# Designing a minibinder against NrdR

NrdR is a bacterial transcriptional repressor that regulates ribonucleotide reductase genes. Its binding site here is mostly helical, combining a hydrophobic surface with many arginines and lysines.

Target sequence: MRCPKCGHLDDKVLDSRAAREGASIRRRRQCLACEHRFTTYEEIVKDELRVVKRDGRREEFSRLKLERGLMRACEKRPVSADQIHDLVDQVIESFEGESEVTTEQIGQAVMTRLHRIDDVAYIRFASVYRRFADVNQFLQAVKDMVEK

Starting binder, 93 residues: GEESEELLEEFEEIIQKLIEKAQKIIDEGDDDYFDDDDNNEELIDILSKIYILLALVKASNGLSEVIEMVIKYLKNGDDDPADLYDEVKKKFI

Backbone model:
Amino acid sequence: MRCPKCGHLDDKVLDSRAAREGASIRRRRQCLACEHRFTTYEEIVKDELRVVKRDGRREEFSRLKLERGLMRACEKRPVSADQIHDLVDQVIESFEGESEVTTEQIGQAVMTRLHRIDDVAYIRFASVYRRFADVNQFLQAVKDMVEK
Amino acid sequence: GEESEELLEEFEEIIQKLIEKAQKIIDEGDDDYFDDDDNNEELIDILSKIYILLALVKASNGLSEVIEMVIKYLKNGDDDPADLYDEVKKKFI
């Protein structure tokens, strides 16, 4: 580890202990060049989940953004805050091990689960991802039903 | 027949006007529907309205009475389209 005092790269570990409820290892180190003592924390590297936007931009995944979108879709619907939180937890769990997901993948994971909870909330949420993709197909299906 | 076709044409015309309004907002803006950007709220409302009403007519198999209710709502109502959806689902499902 680079010494914060002199910049030498070699040190020895004097002591190692579990820290932060086992989430990290705290090490006391001594520089082999200047004998300066310093502390480091070692953690398992967790890849932050990135969202690939429709225009190709990458953004850090935000639980809060997803919850706000769901609260908007569920406005005045019989869907509790706890149900929204549980849905978001399930969506995040479904991406365990992934480093990147598209907005389409997030949208589909939400829609699959939301459809079991409330039809209108599902439709409101789905409309954002579909925009106009299915409108002409819906109109043609309605025309076919009426002409029957 | 002919009455049902006229009713469907009116429904399609109203939906197409909503599509044109939403398309103009999209063309004038850069949006992310999950952001806190208030500029997207009108677009979300229009898209939600279009799809709720299309889903309602589709779920009723294009029943002309449901299409009439939807057209009446679109001409006179500022109410949440979700209330219409729930009412039609009760009566016709």

All structures and outcomes here are computed, and none is confirmed by experiment. Each round mutates the current lead, the best design so far, and is compared with it. Residues are the binder's unless marked as the target's or NrdR's.

## The helical face and its charged border

Round 1. What do Phe11Val and Ile15Asp do in helix 1?

Prediction: The pair is severely damaging, so the starting design stays. Phe11 originally rests on target Leu139, while Ile15 grazes target Val135. The mutant has no reliable pose. Shrinking one hydrophobic side chain and charging another probably suits this nonpolar surface poorly, though the effects cannot be separated.

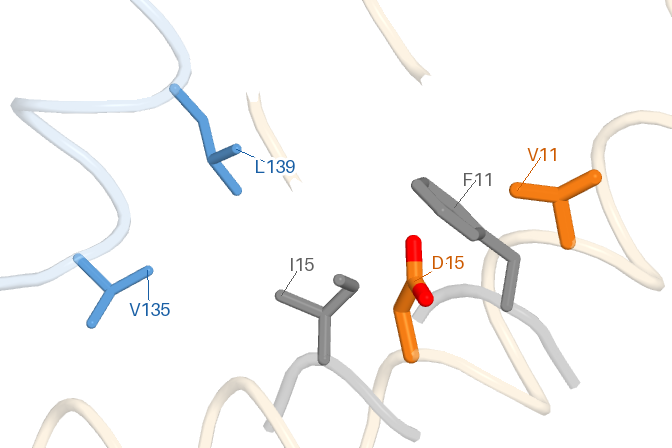
Phe11Val and Ile15Asp with target Val135 and Leu139; old side chains are gray, new ones orange and target residues blue. Each close-up shows one of several predicted models, with close polar atoms joined by dashes; the description keeps to bonds found in a majority of the models.

Round 2. How do Glu9Leu in helix 1 and Leu47Lys in helix 2 fare?

Prediction: The calculation favors them, and both enter the current lead. Position 9 has no consistent target contact either way. Leu47 lies against target Arg131 and Phe132, whereas Lys47 packs against target Ser127 and Phe132 and hydrogen-bonds to that serine's backbone. Lysine offers a nonpolar stem with a hydrogen-bonding tip, a plausible source of the gain, although it is not tested alone.

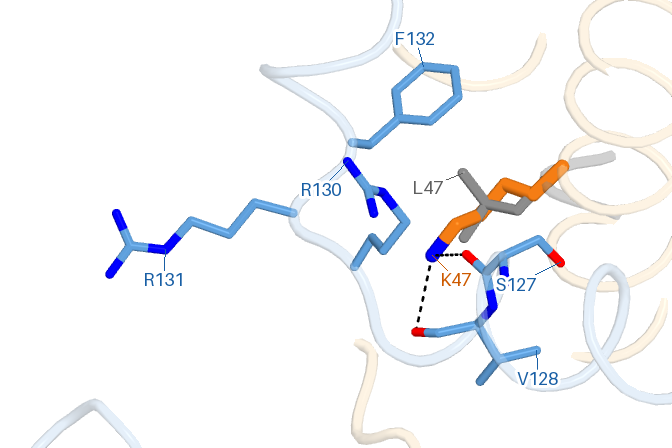
Leu47Lys with target Ser127, Val128, Arg130, Arg131 and Phe132.

Round 3. What follows from Asp86Val in helix 4?

Prediction: This design is less likely to bind, by the model, and is dropped. Asp86 forms a salt bridge with target Arg77; valine only brushes that arginine and target Val120. Losing the charge pair probably outweighs the polar contacts that appear elsewhere.

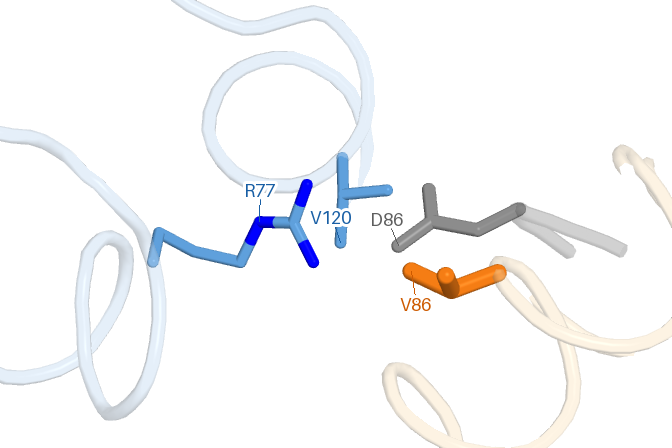
Asp86Val with target Arg77 and Val120.

Round 4. Does Asp36Glu, in the loop before helix 2, make a difference?

Prediction: The calculation is essentially indifferent, and Asp36 stays. Aspartate only skims target Arg68 in the current lead, and glutamate finds no lasting partner. The extra length appears to offer nothing.

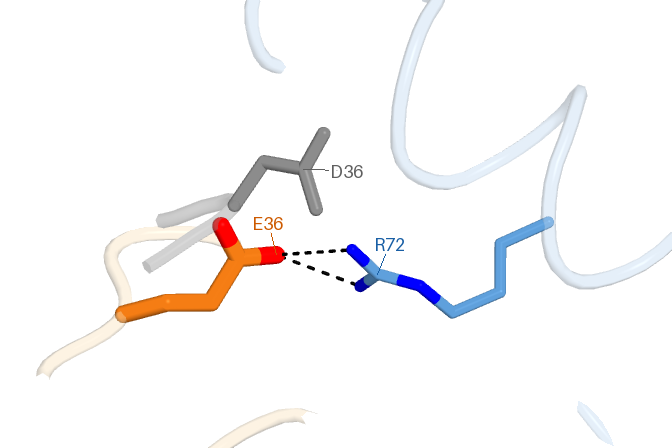
Asp36Glu with target Arg72, the old binder overlaid on the new pose.

Round 5. What happens with Ile44Phe in helix 2?

Prediction: It is advantageous, and Phe44 joins the current lead. Both side chains sit against target Arg72 and Val128, so new partners at this position do not explain the gain. A flat ring may cover the valine and the arginine's long side chain better. Ala55 also gains contact with target Ile123.

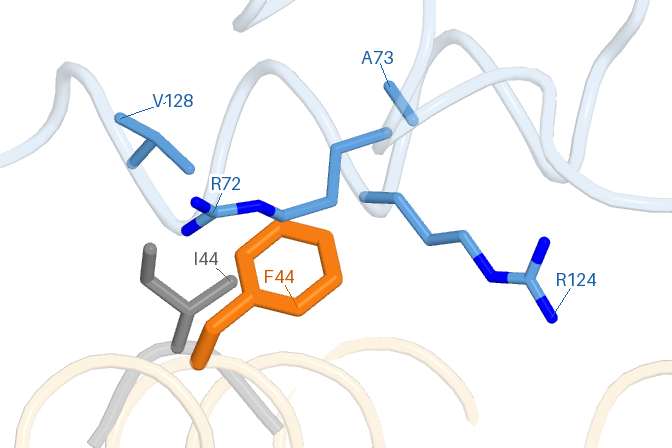
Ile44Phe with target Arg72, Ala73, Arg124 and Val128.

## Helices 1 and 2 and their surroundings

Round 6. How do Leu8Ala and Glu12Asp in helix 1 combine with Leu54Tyr in helix 2?

Prediction: The calculation strongly disfavors the set, which is discarded. Ala8 loses leucine's contacts with target Lys143, Val146 and Glu147, and Asp12 loses glutamate's salt bridge to target Lys143. Tyr54 keeps target Leu139 and Val142 but gives up target Phe138, and the pose shifts. Shorter side chains on one helix and a bulkier one on the other may together unseat the binder.

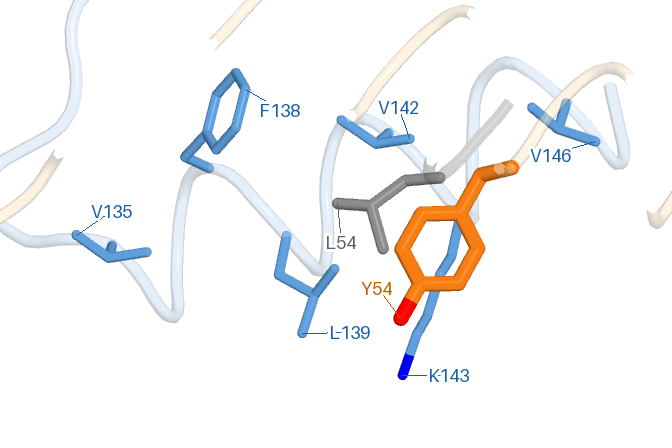
Leu54Tyr with target Val135, Phe138, Leu139, Val142, Lys143 and Val146.

Round 7. What about Leu8His, Ile50Phe and Tyr51Leu?

Prediction: Binding is much less likely, by the model, and none is kept. Of leucine's partners, His8 retains only target Val146. Position 50 moves from target Phe132 to Val135 and Phe138. Leu51 touches target Ser127 and Arg130 but loses tyrosine's contacts with target Phe132, Val135 and Phe138. Relocating the aromatic ring may disrupt the fit, though no single mutation can be blamed.

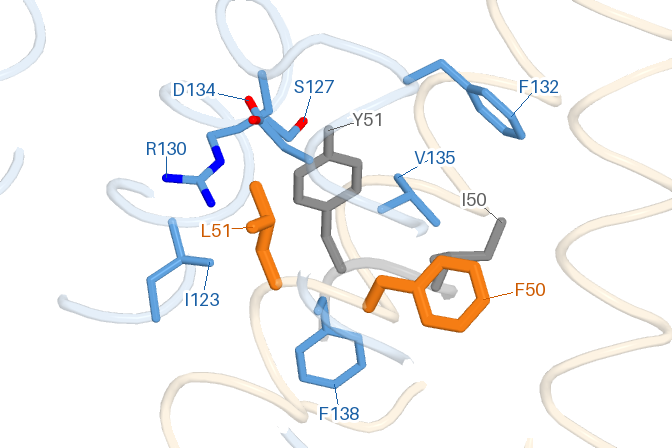
Tyr51Leu and Ile50Phe with target Ser127, Arg130, Phe132, Val135 and Phe138.

Round 8. What does Glu5Lys do near the start of helix 1?

Prediction: It is tolerated without benefit, so Glu5 remains. Neither side chain engages NrdR consistently, which probably explains why reversing the charge matters so little.

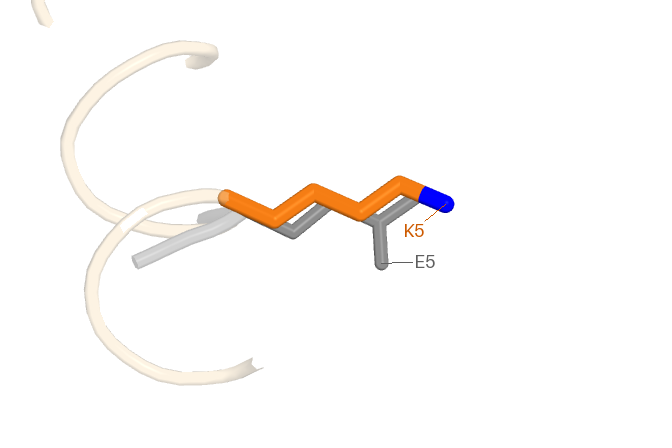
Glu5Lys, with no target residue near enough to draw.

Round 9. How do Ala22Val in helix 1 and Glu41Ala and Phe44Asn in helix 2 fare?

Prediction: Together they are damaging, and the current lead stands. Position 22 stays against target Phe132. Where Glu41 grazes target Arg72, Ala41 hydrogen-bonds to it through its backbone. Asn44 keeps target Val128 but loses the ring's packing against that arginine. A small polar residue probably covers this patch poorly, consistent with round 5, though the other mutations may contribute.

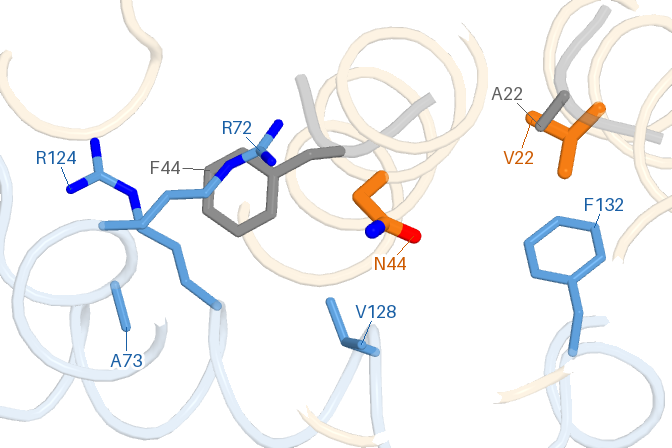
Phe44Asn and Ala22Val with target Arg72, Val128 and Phe132.

Round 10. What comes of Ile50Trp, Gly62Leu in a loop and Ala82Gln in helix 4?

Prediction: The trio is heavily disfavored by the calculation and is set aside. Beforehand, Ile50 contacts target Phe132, Gly62 skims target Met145 and Val146, and Ala82 meets target Val120. Afterward, the model cannot place the binder confidently. Every replacement is larger, so crowding is a plausible cause.

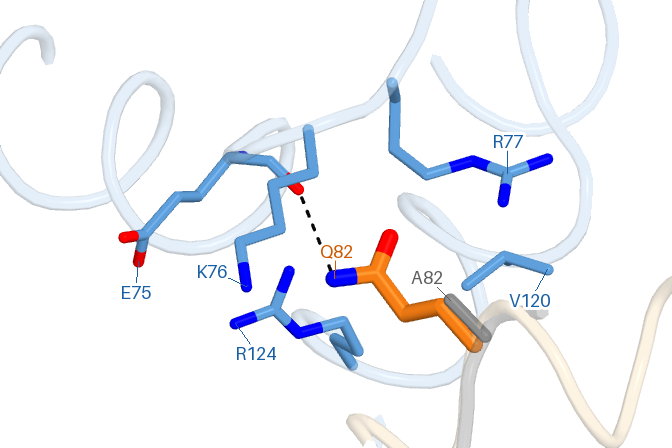
Ala82Gln with target Glu75, Lys76, Arg77, Val120 and Arg124.

Round 11. What is the effect of Leu8Ile, Ser48Leu in helix 2 and Gly62Glu?

Prediction: They are highly damaging and are not retained. Leu8 normally packs against target Lys143, Val146 and Glu147, while Ser48 lightly touches target Arg124 and Ser127. The mutant yields no dependable pose to inspect. Altered branching at 8, added bulk at 48 or the loss of glycine's flexibility in the loop could each matter.

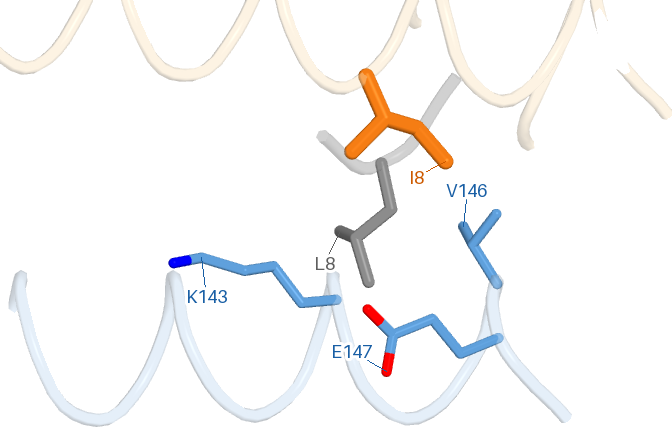
Leu8Ile with target Lys143, Val146 and Glu147.

Round 12. How does Ile50Phe behave alone?

Prediction: The model finds binding less likely, so Ile50 stays. The ring keeps target Phe132 and adds target Phe138, but helix 1 loses contacts: Leu8 with target Glu147, Gln16 with target Leu139 and Ile19 with target Phe132. Extra bulk here may displace the neighboring helix, which would also fit rounds 7 and 10.

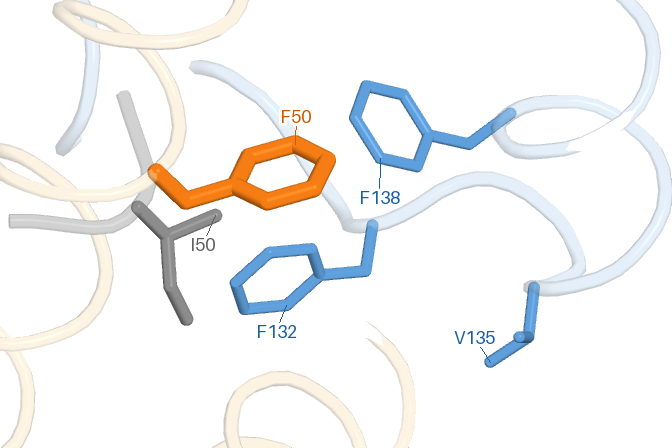
Ile50Phe with target Phe132, Val135 and Phe138.

## The acidic loop and the helical face

Round 13. What changes with Asp35Phe in the loop and Val70Ala in helix 3?

Prediction: The pair is about neutral and is not carried forward. Asp35 has no regular partner in the current lead, and Phe35 only brushes target Lys65, Phe125 and Tyr129. Position 70 makes no sustained target contact in either form, so little is gained or lost.

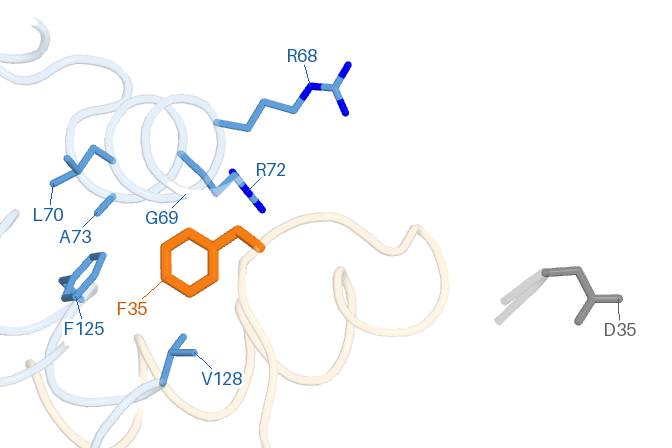
Asp35Phe with target Arg68, Gly69, Arg72 and Phe125, the old binder overlaid on the new pose.

Round 14. What do Ile19Val in helix 1 and Tyr51Phe in helix 2 bring?

Prediction: They are tolerated, leaving the current lead in place. Val19 preserves isoleucine's contacts with target Phe132 and Val135. Phe51 keeps target Ser127, Val135 and Phe138, exchanging target Phe132 for Arg130 and Asp134. The tyrosine hydroxyl appears dispensable.

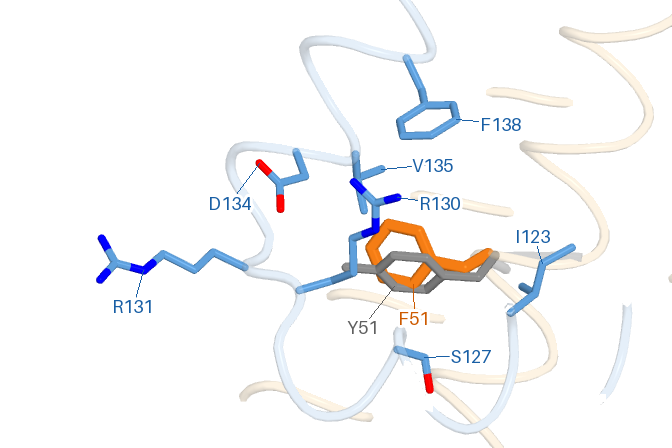
Tyr51Phe with target Ser127, Arg130, Asp134, Val135 and Phe138.

Round 15. How does Glu5Lys fare alongside Lys58Leu in helix 2?

Prediction: The calculation shows no real preference, and neither is adopted. Position 5 again lacks a stable partner. Lys58 touches target Met145, and leucine adds target Phe138, Ala141 and Val142, while Ile15 loses target Leu139. Broader hydrophobic contact does not yield a predicted gain here.

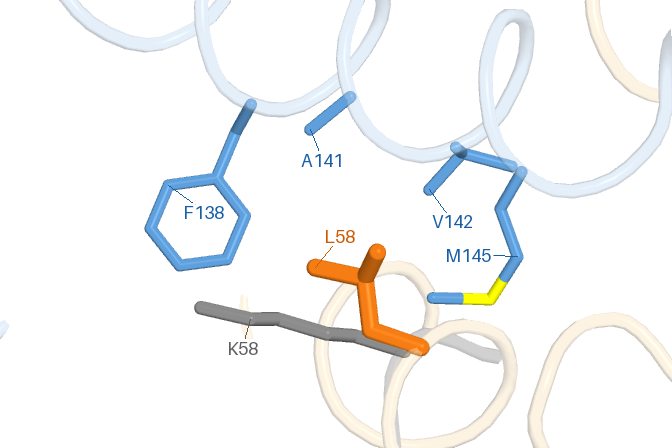
Lys58Leu with target Phe138, Ala141, Val142 and Met145.

Round 16. What happens when Gln23Lys in helix 1 accompanies Asp35Phe and Tyr51Phe?

Prediction: The combination is favored by the calculation, and all three enter the current lead. Lys23 packs against target Phe132, which glutamine only grazes. Phe35 lightly touches target Lys65 and Gly69. Phe51 keeps target Ser127 and Val135, trading target Phe132 and Phe138 for Arg130. Both phenylalanines appear in earlier neutral pairs, so lysine may supply the gain, but it is not isolated and the three may cooperate.

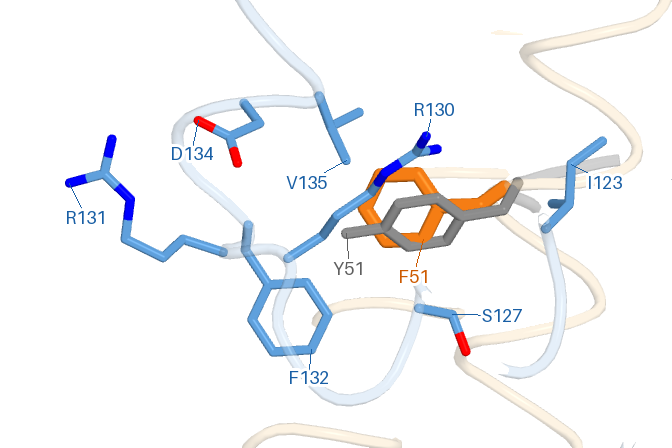
Tyr51Phe with target Ser127, Arg130, Phe132 and Val135.

## The whole interface

The best design comes from round 16 and carries Glu9Leu, Gln23Lys, Asp35Phe, Ile44Phe, Leu47Lys and Tyr51Phe. It has a confidently modelled interface and is predicted to be far more likely to bind than the start.

Final sequence: GEESEELLLEFEEIIQKLIEKAKKIIDEGDDDYFFDDDNNEELFDIKSKIFILLALVKASNGLSEVIEMVIKYLKNGDDDPADLYDEVKKKFI

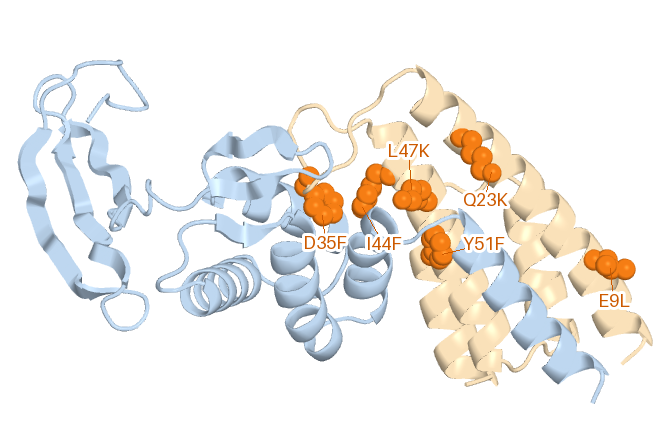
The final complex, with the target pale blue, the binder pale orange and side chains that differ from the start as orange spheres.

The predictions favor hydrophobic coverage of NrdR's Phe132, Val135, Phe138, Leu139 and Val142, supplied by binder Leu8, Phe11, Ile19, Ile26, Leu54 and Val57. They favor an aromatic ring at 44, against target Arg72 and Val128, and accept either tyrosine or phenylalanine at 51. Lysines at 47 and 23 belong to favored combinations: both lie against target Phe132, and Lys47 also hydrogen-bonds to the target backbone at Ser127, Val128 and Arg130.

Around this core, the model pairs binder acids with target bases, including Glu12 with NrdR's Lys143, Asp80 with its Arg124 and Asp86 with its Arg77. Only the last is tested alone, and keeping it is favored.

The predictions argue against large aromatics at 50 and against replacing Asp86 with valine. More tentatively, since these mutations come in groups, they discourage replacing Leu8 or Gly62, shrinking Phe11, charging position 15, enlarging Leu54 or putting a small polar residue at 44.